Variants of a minibinder against a Stenotrophomonas CdiI protein

The starting design was an 84-residue minibinder that laid its third and fourth helices against helices and loops of the target, a CdiI immunity protein domain-containing protein from Stenotrophomonas.

Target sequence: MRPYNIAVSALESFYSTEIGDWPGMIELFQEQLERTQAYREALRRELYESLHDPEFSWKSALWNEDFHVEEFDTEKDARSFVEKNVLPLVERALTKPRT

Starting design: SKGEEKEAEKIFAEIAKIADSLTIHELYEVAKKAVESLGKKFGILPRPIEKLVNNLKKLADVGPDKKDFVNIALKHFLLILRSQ

Here is the predicted structure of the unmutated complex.
């Protein structure tokens, strides 16, 4: 089993360039985050831990033989992508009043 | 196609009717079989379906509300179907 399996799976499911409707997939991801507290909390924990784990490579996780989100030159740039594009959605869902 | 979307919606509506009588793991297995079967029937490439099933497994493992689980599964499948 991969380390940070929920976090990596989220990127594979919702941010893959292999899916033709990226805005629709991001909207679904937001709905999954908003509706499922336990998923949201597990994902937030794994994102935080993976971003602070010097042994874990987001660069490799985002671009490999099996999976293409985006190819980055450095580990710093790959981590920045996750921090800028994924983590805010999770944090926003944690603070949003349930409707 | 619109016919395919309606067929998927009907099948997931039937799943939603029995969802409360299933454990979340049982519900996951029913949903997995439904998306795999419909994917084959509609000629959807296997890889998007595999990613959908993997997402549903991760979602099921955290114990979501069963109605939300079924709705998310359907919406994810419809996004894949519409994108082909």
């Amino acid at each position: 089993m991969r380390p940070y399996n929920i976090a990596v799976s989220a990127l594979e499911s919702f941010y893959s360039t292999e899916i033709g409707d990226w805005p629709g997939m991001i909207e679904l991801f937001q709905e999954q985050l908003e509706r499922t507290q336990a998923y949201r909390e597990a994902l937030r924990r794994e994102l935080y831990e993976s971003l602070h784990d010097p042994e874990f490579s987001w660069k490799s996780a985002l671009w490999n033989e099996d999976f293409h989100v985006e190819e980055f030159d450095t580990e710093k740039d790959a981590r920045s992508f996750v921090e800028k594009n994924v983590l805010p959605l999770v944090e926003r869902a944690l603070t949003k009043p349930r409707t | 196609s619109k016919g395919e979307e309606k067929e998927a919606e009907k099948i997931f509506a039937e799943i939603a009717k029995i969802a409360d009588s299933l454990t979340i793991h049982e519900l996951y297995e029913v949903a997995k079989k439904a998306v795999e079967s419909l994917g084959k029937k509609f000629g959807i490439l296997p890889r998007p379906i595999e990613k959908l099933v993997n997402n549903l497994k991760k979602l099921a493992d955290v114990g979501p509300d069963k109605k939300d689980f079924v709705n998310i599964a359907l919406k994810h499948f419809l996004l894949i179907l519409r994108s082909q």

All structures and binding outcomes were computational estimates, and none was measured. Each mutant was made from, and compared with, the best design so far, called the template. Residues belong to the binder unless labelled as the target's.

1. The first mutant combined K51I and V62I in helix 3 with D68N in helix 4. K51 had formed a salt bridge with target E18 and touched target F67, V62 had rested on target A38 and Y39, and D68 had paired with target R35. The modelled interaction became far weaker. No reliable pose emerged, leaving the cause unresolved.

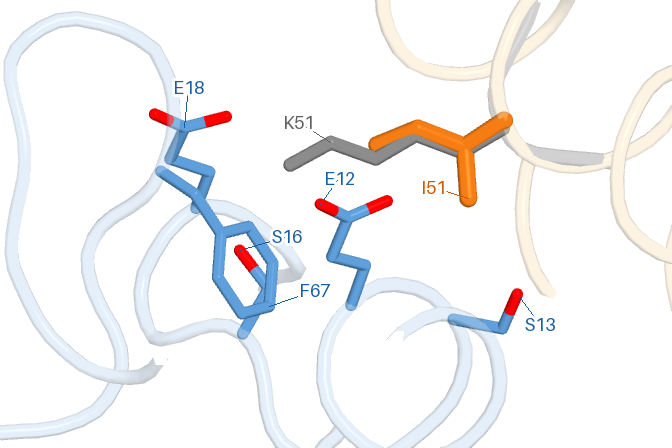
K51I overlaid on the template's pose near target E18 and F67, with the old side chain gray, the new one orange and target residues blue. The close-ups each come from a single predicted structure, whose polar contacts are dashed; the text counts only contacts that most of the models share.

2. R47L, in helix 3, and D68W replaced the salt-bridge partners of target E18 and R35; R47 had also hydrogen-bonded to the backbone of target D66. This was a much poorer predicted binder, with no dependable placement. Losing the arginine's polar contacts may have contributed.

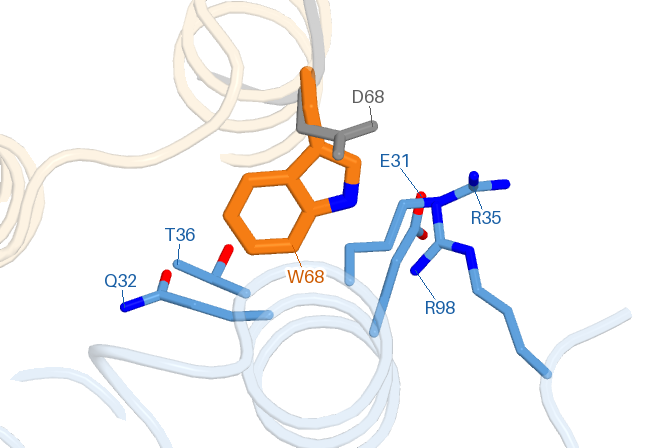
D68W overlaid on the template's pose near target E31, Q32 and R35.

3. K51N, N54H and N55L altered helix 3. K51 had contacted target E18 and F67, N54 had hydrogen-bonded to target S9, and N55 had touched target S13 and F14 while hydrogen-bonding to target Q32. The mutant badly underperformed in silico. Its pose was uncertain, perhaps because several polar contacts were disturbed together.

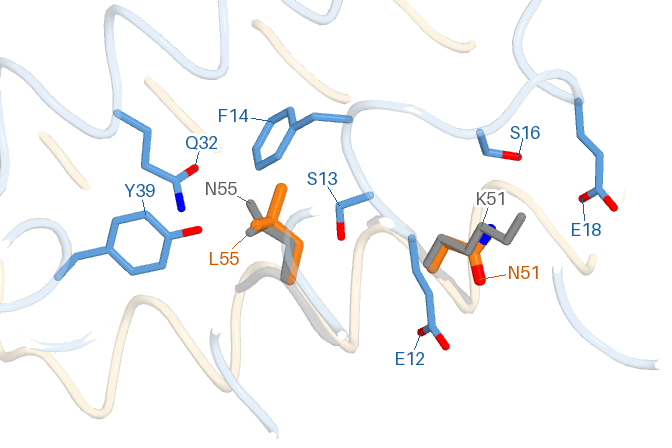
N55L and K51N overlaid on the template's pose near target S13, F14, E18 and Q32.

4. K51A alone shortened the side chain that had reached target E18 and F67. The modelled interaction grew stronger, and this mutant became the template. A51 made a backbone hydrogen bond to target S13, suggesting that a close approach of the helix was worth more than the lysine's salt bridge.

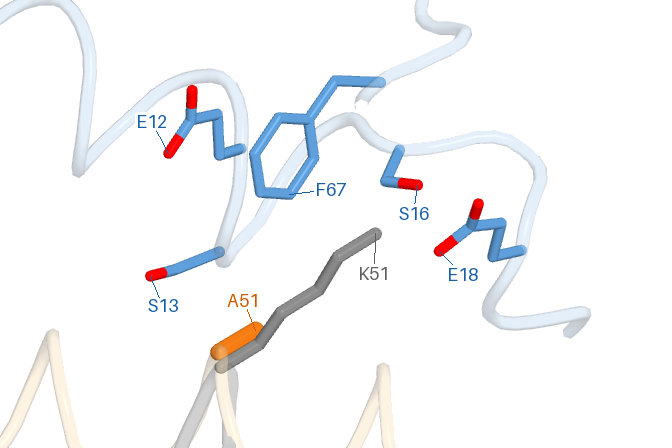
K51A beside target S13, E18 and F67.

5. A51L and N55V were joined by I72L in helix 4. A51 had bonded to target S13, N55 had contacted target S13, F14 and Q32, and I72 had leaned on target Q32. The combination was computed to be highly unfavorable. L51 met target I19 and F67, V55 kept only target F14, and L72 touched target E31 and Q32. The new packing apparently could not offset the lost hydrogen bonds.

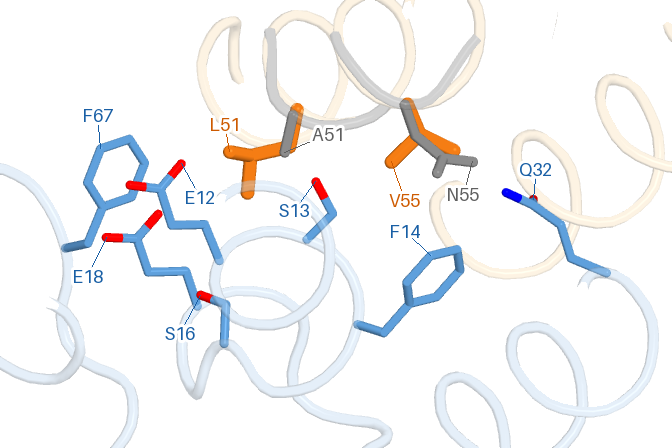
N55V and A51L near target S13, F14, Q32 and F67.

6. D68N alone put an amide in place of the carboxylate paired with target R35. By the model, this mutant was far less likely to bind. Without a trustworthy pose, it was unclear whether the lost charge or something particular to asparagine was responsible.

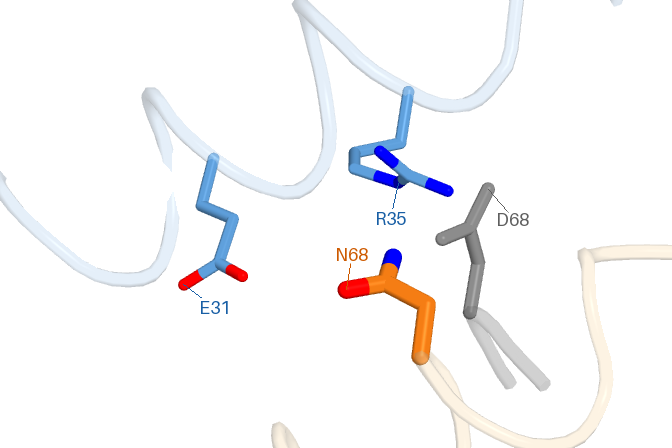
D68N beside target E31 and R35.

7. L45N changed a loop residue with no steady target contact, and K58V replaced a helix 3 lysine lying against target N5 and S9. The result was a far better predicted binder, and both replacements were carried forward. V58 nestled against target I6 and Y39, while P48 gained contact with target I19 and L59 with target Y39. Valine plausibly suited this hydrophobic patch, although its effect was not separated from that of L45N.

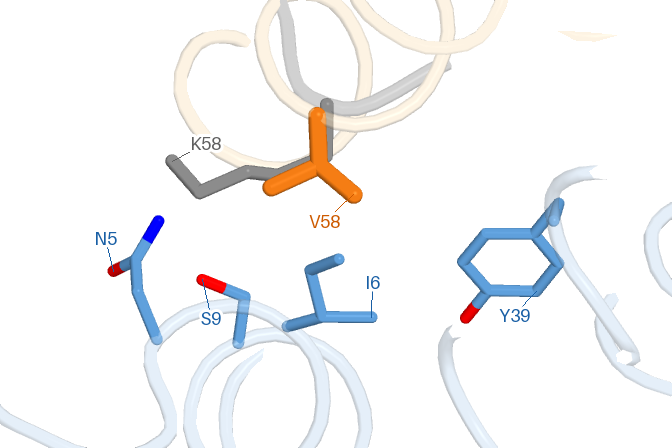
K58V among target N5, I6, S9 and Y39.

8. V58N, D68N and I80K came together. V58 had contacted target I6 and Y39, D68 had paired with target R35, and I80, in helix 4, had grazed target I19. The modelled interaction weakened sharply, and no pose could be trusted. D68N had been damaging alone, and a polar residue at the hydrophobic patch may have added to the cost.

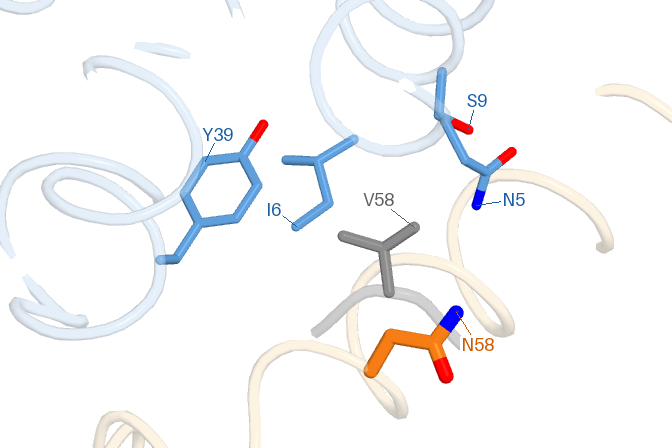
V58N overlaid on the template's pose near target I6 and Y39.

9. R47A, V58A and L79R spanned the interface. R47 had engaged target E18 and D66, V58 had met target I6 and Y39, and L79, in helix 4, had covered target G24, M25 and L28. The mutant underperformed in silico by a wide margin. A47 only brushed the target, and A58 lost target Y39. These losses probably outweighed R79's new salt bridge to target E27 and hydrogen bond to the backbone of target G24.

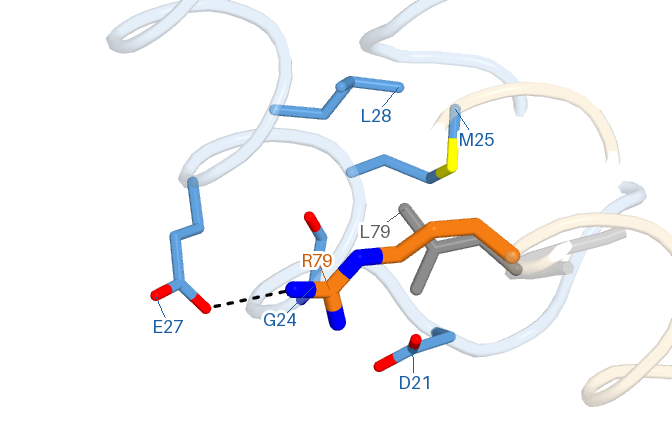
L79R near target G24, M25, E27 and L28.

10. In helix 4, N71H and I72L replaced a hydrogen-bond partner of target E31 and a residue resting on target Q32. Predicted binding was essentially unchanged, and the template stayed. H71 hydrogen-bonded to target E31 and R35, and L72 touched target E31, Q32 and R35. K75 lost its packing against target E31, possibly cancelling any gain.

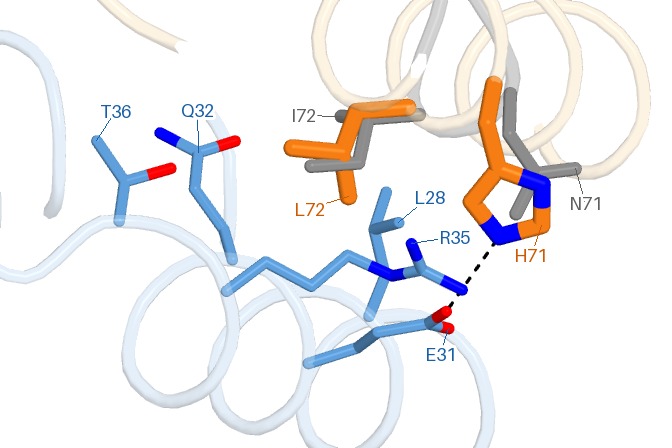
I72L and N71H facing target E31, Q32 and R35.

11. S21K in helix 1 and K67E in helix 4 altered residues without lasting target contacts. The pair was computed to be neutral and was not retained. Neither new side chain engaged the target, which likely explained the indifference.

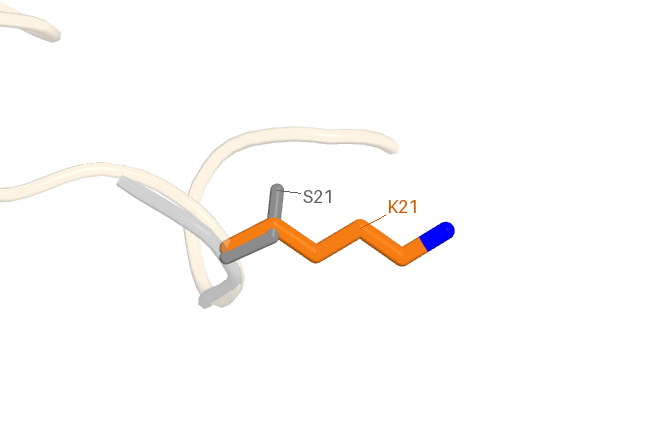
S21K, with no target residue close enough to be drawn.

12. V62M and D68M replaced the valine on target A38 and Y39 and the aspartate paired with target R35. The mutant performed about like the template in silico and was set aside. M62 additionally reached target I6, and M68 lay against target R35. Either the salt bridge was dispensable or the added packing compensated for it.

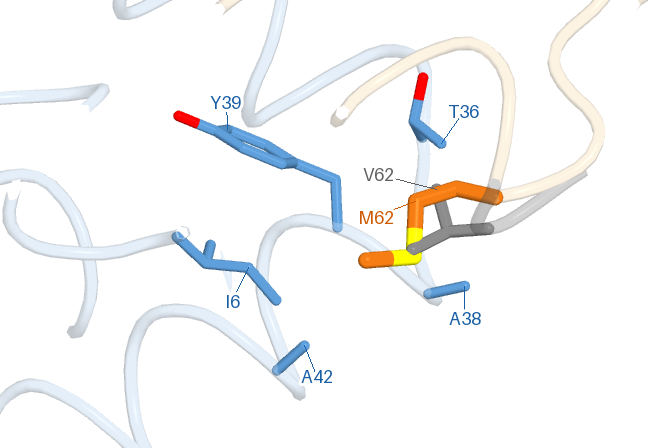
V62M near target I6, A38 and Y39.

13. N71Q lengthened the amide bonded to target E31, and I72V shortened the side chain on target Q32. This was a poorer predicted binder. Q71 merely grazed target R35, and V72 scarcely reached target L28 and Q32, suggesting that similar chemistry was insufficient without suitable length.

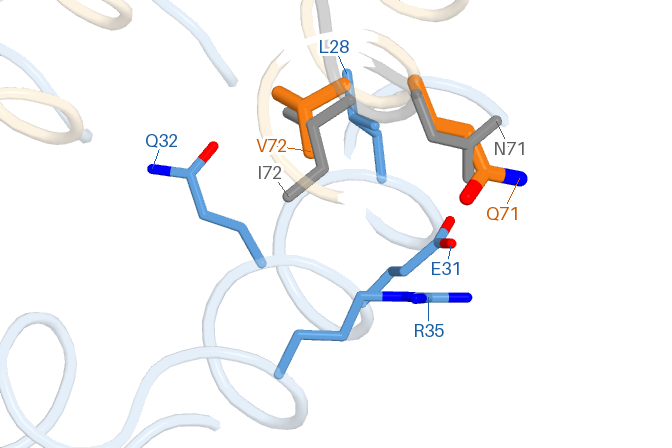
I72V and N71Q near target L28, E31, Q32 and R35.

14. E50K and V62E in helix 3 accompanied P64M in the following loop. E50 had lacked a steady target contact, V62 had touched target A38 and Y39, and P64 had skimmed target T36. The mutant outperformed the template in silico and replaced it. K50 formed a salt bridge with target D66 and lay against target F67, E62 kept target Y39, and M64 made only glancing contacts. Charge reversal beside an acidic target loop was a plausible cause, though it was not tested alone.

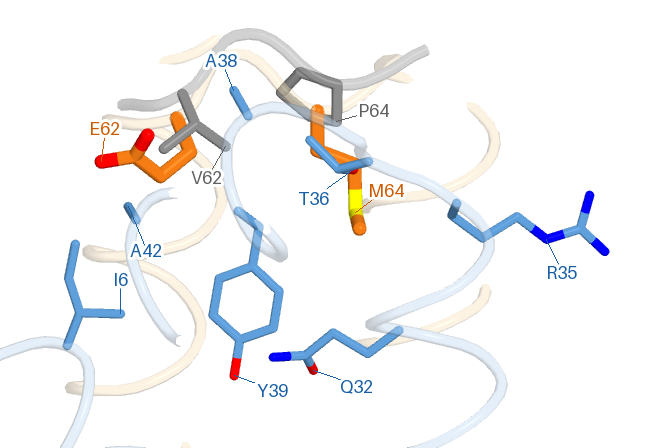
V62E and P64M near target R35, T36, A38 and Y39.

15. A51R enlarged the alanine beside target E12, S13 and F67, and D68E extended the aspartate against target R35. The modelled interaction got weaker. R51 added a salt bridge to target E18 and a hydrogen bond to the backbone of target D66, but the template's bonds from N45 to target E18 and from K50 to target D66 disappeared. The arginine may have competed with its neighbors for the same partners.

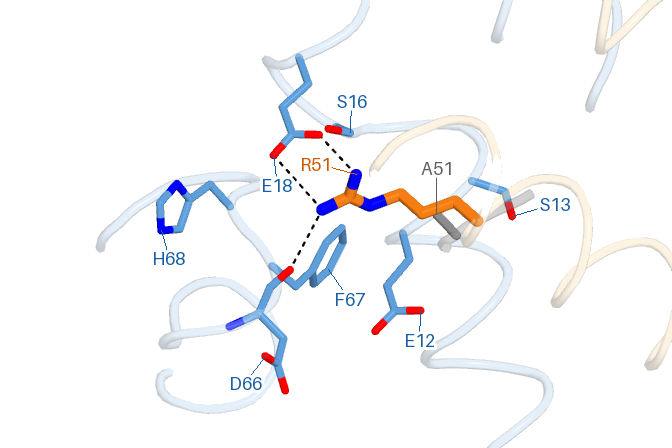
A51R among target E12, S13, E18, D66 and F67.

16. D68Y replaced an aspartate that, in this template, touched target R35 without a salt bridge. By the model, binding was about equally likely, and the template was kept. Y68 also rested on target R35, so a negative charge appeared unnecessary here. The contacts left the earlier asparagine result unexplained.

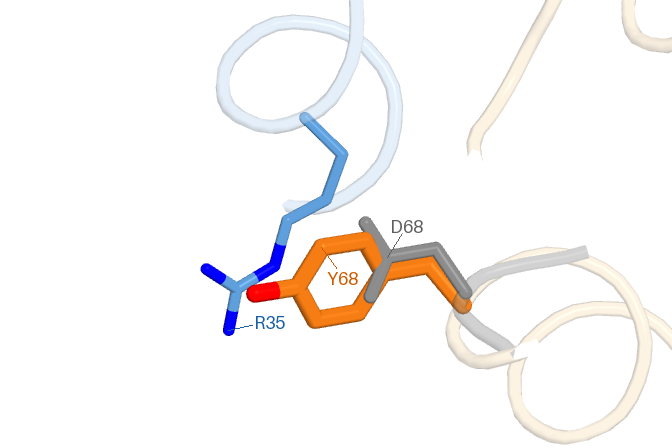
D68Y beside target R35.

17. N54Q lengthened a residue loosely touching target R2, S9, E12 and F67, and V58L enlarged the valine on target I6 and Y39. The pair was computed to be unfavorable. Q54 gained a hydrogen bond to target E12, but L58 lost target Y39, suggesting that shape mattered at this patch as well as hydrophobicity.

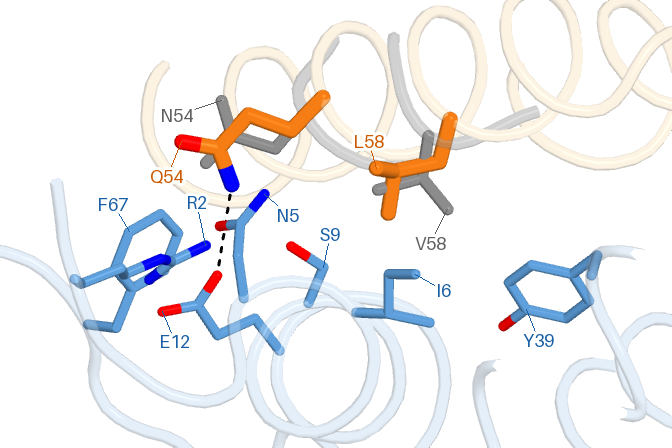
V58L and N54Q near target I6, S9, E12 and Y39.

The best design was mutant 14, a far better predicted binder than the start, with a confidently modelled interface. It carried L45N, E50K, K51A, K58V, V62E and P64M.

Final design: SKGEEKEAEKIFAEIAKIADSLTIHELYEVAKKAVESLGKKFGINPRPIKALVNNLKVLADEGMDKKDFVNIALKHFLLILRSQ

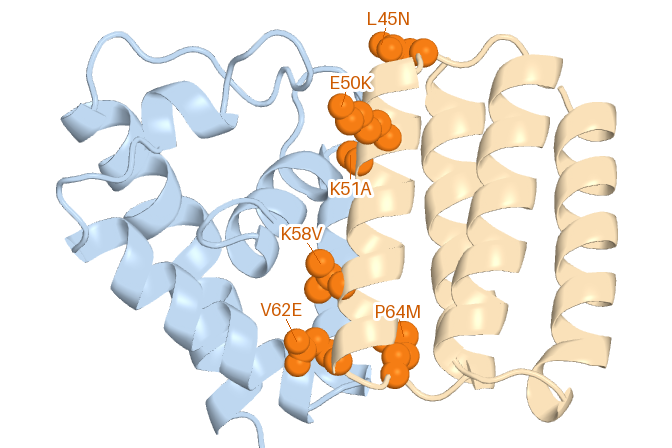
The final complex, with the target pale blue, the binder pale orange and side chains that differ from the start as orange spheres.

Overall, the predictions favored positive side chains at binder positions 47 and 50, facing target E18 and D66, and a small residue at 51, the only gain traced to a single replacement. They also favored a hydrogen-bonding asparagine at 55 for target Q32 and a compact valine at 58 for target I6 and Y39, although this evidence came from combined replacements. L59, I72, H76 and L79 supplied packing across target F14, M25, L28, Q32 and Y39, while K75 paired with target E31. Position 68, against target R35, accepted aspartate, tyrosine or, alongside V62M, methionine. The predictions disfavored asparagine at 68, as well as combinations that removed R47, enlarged A51, made position 55 hydrophobic, replaced V58 or shortened I72.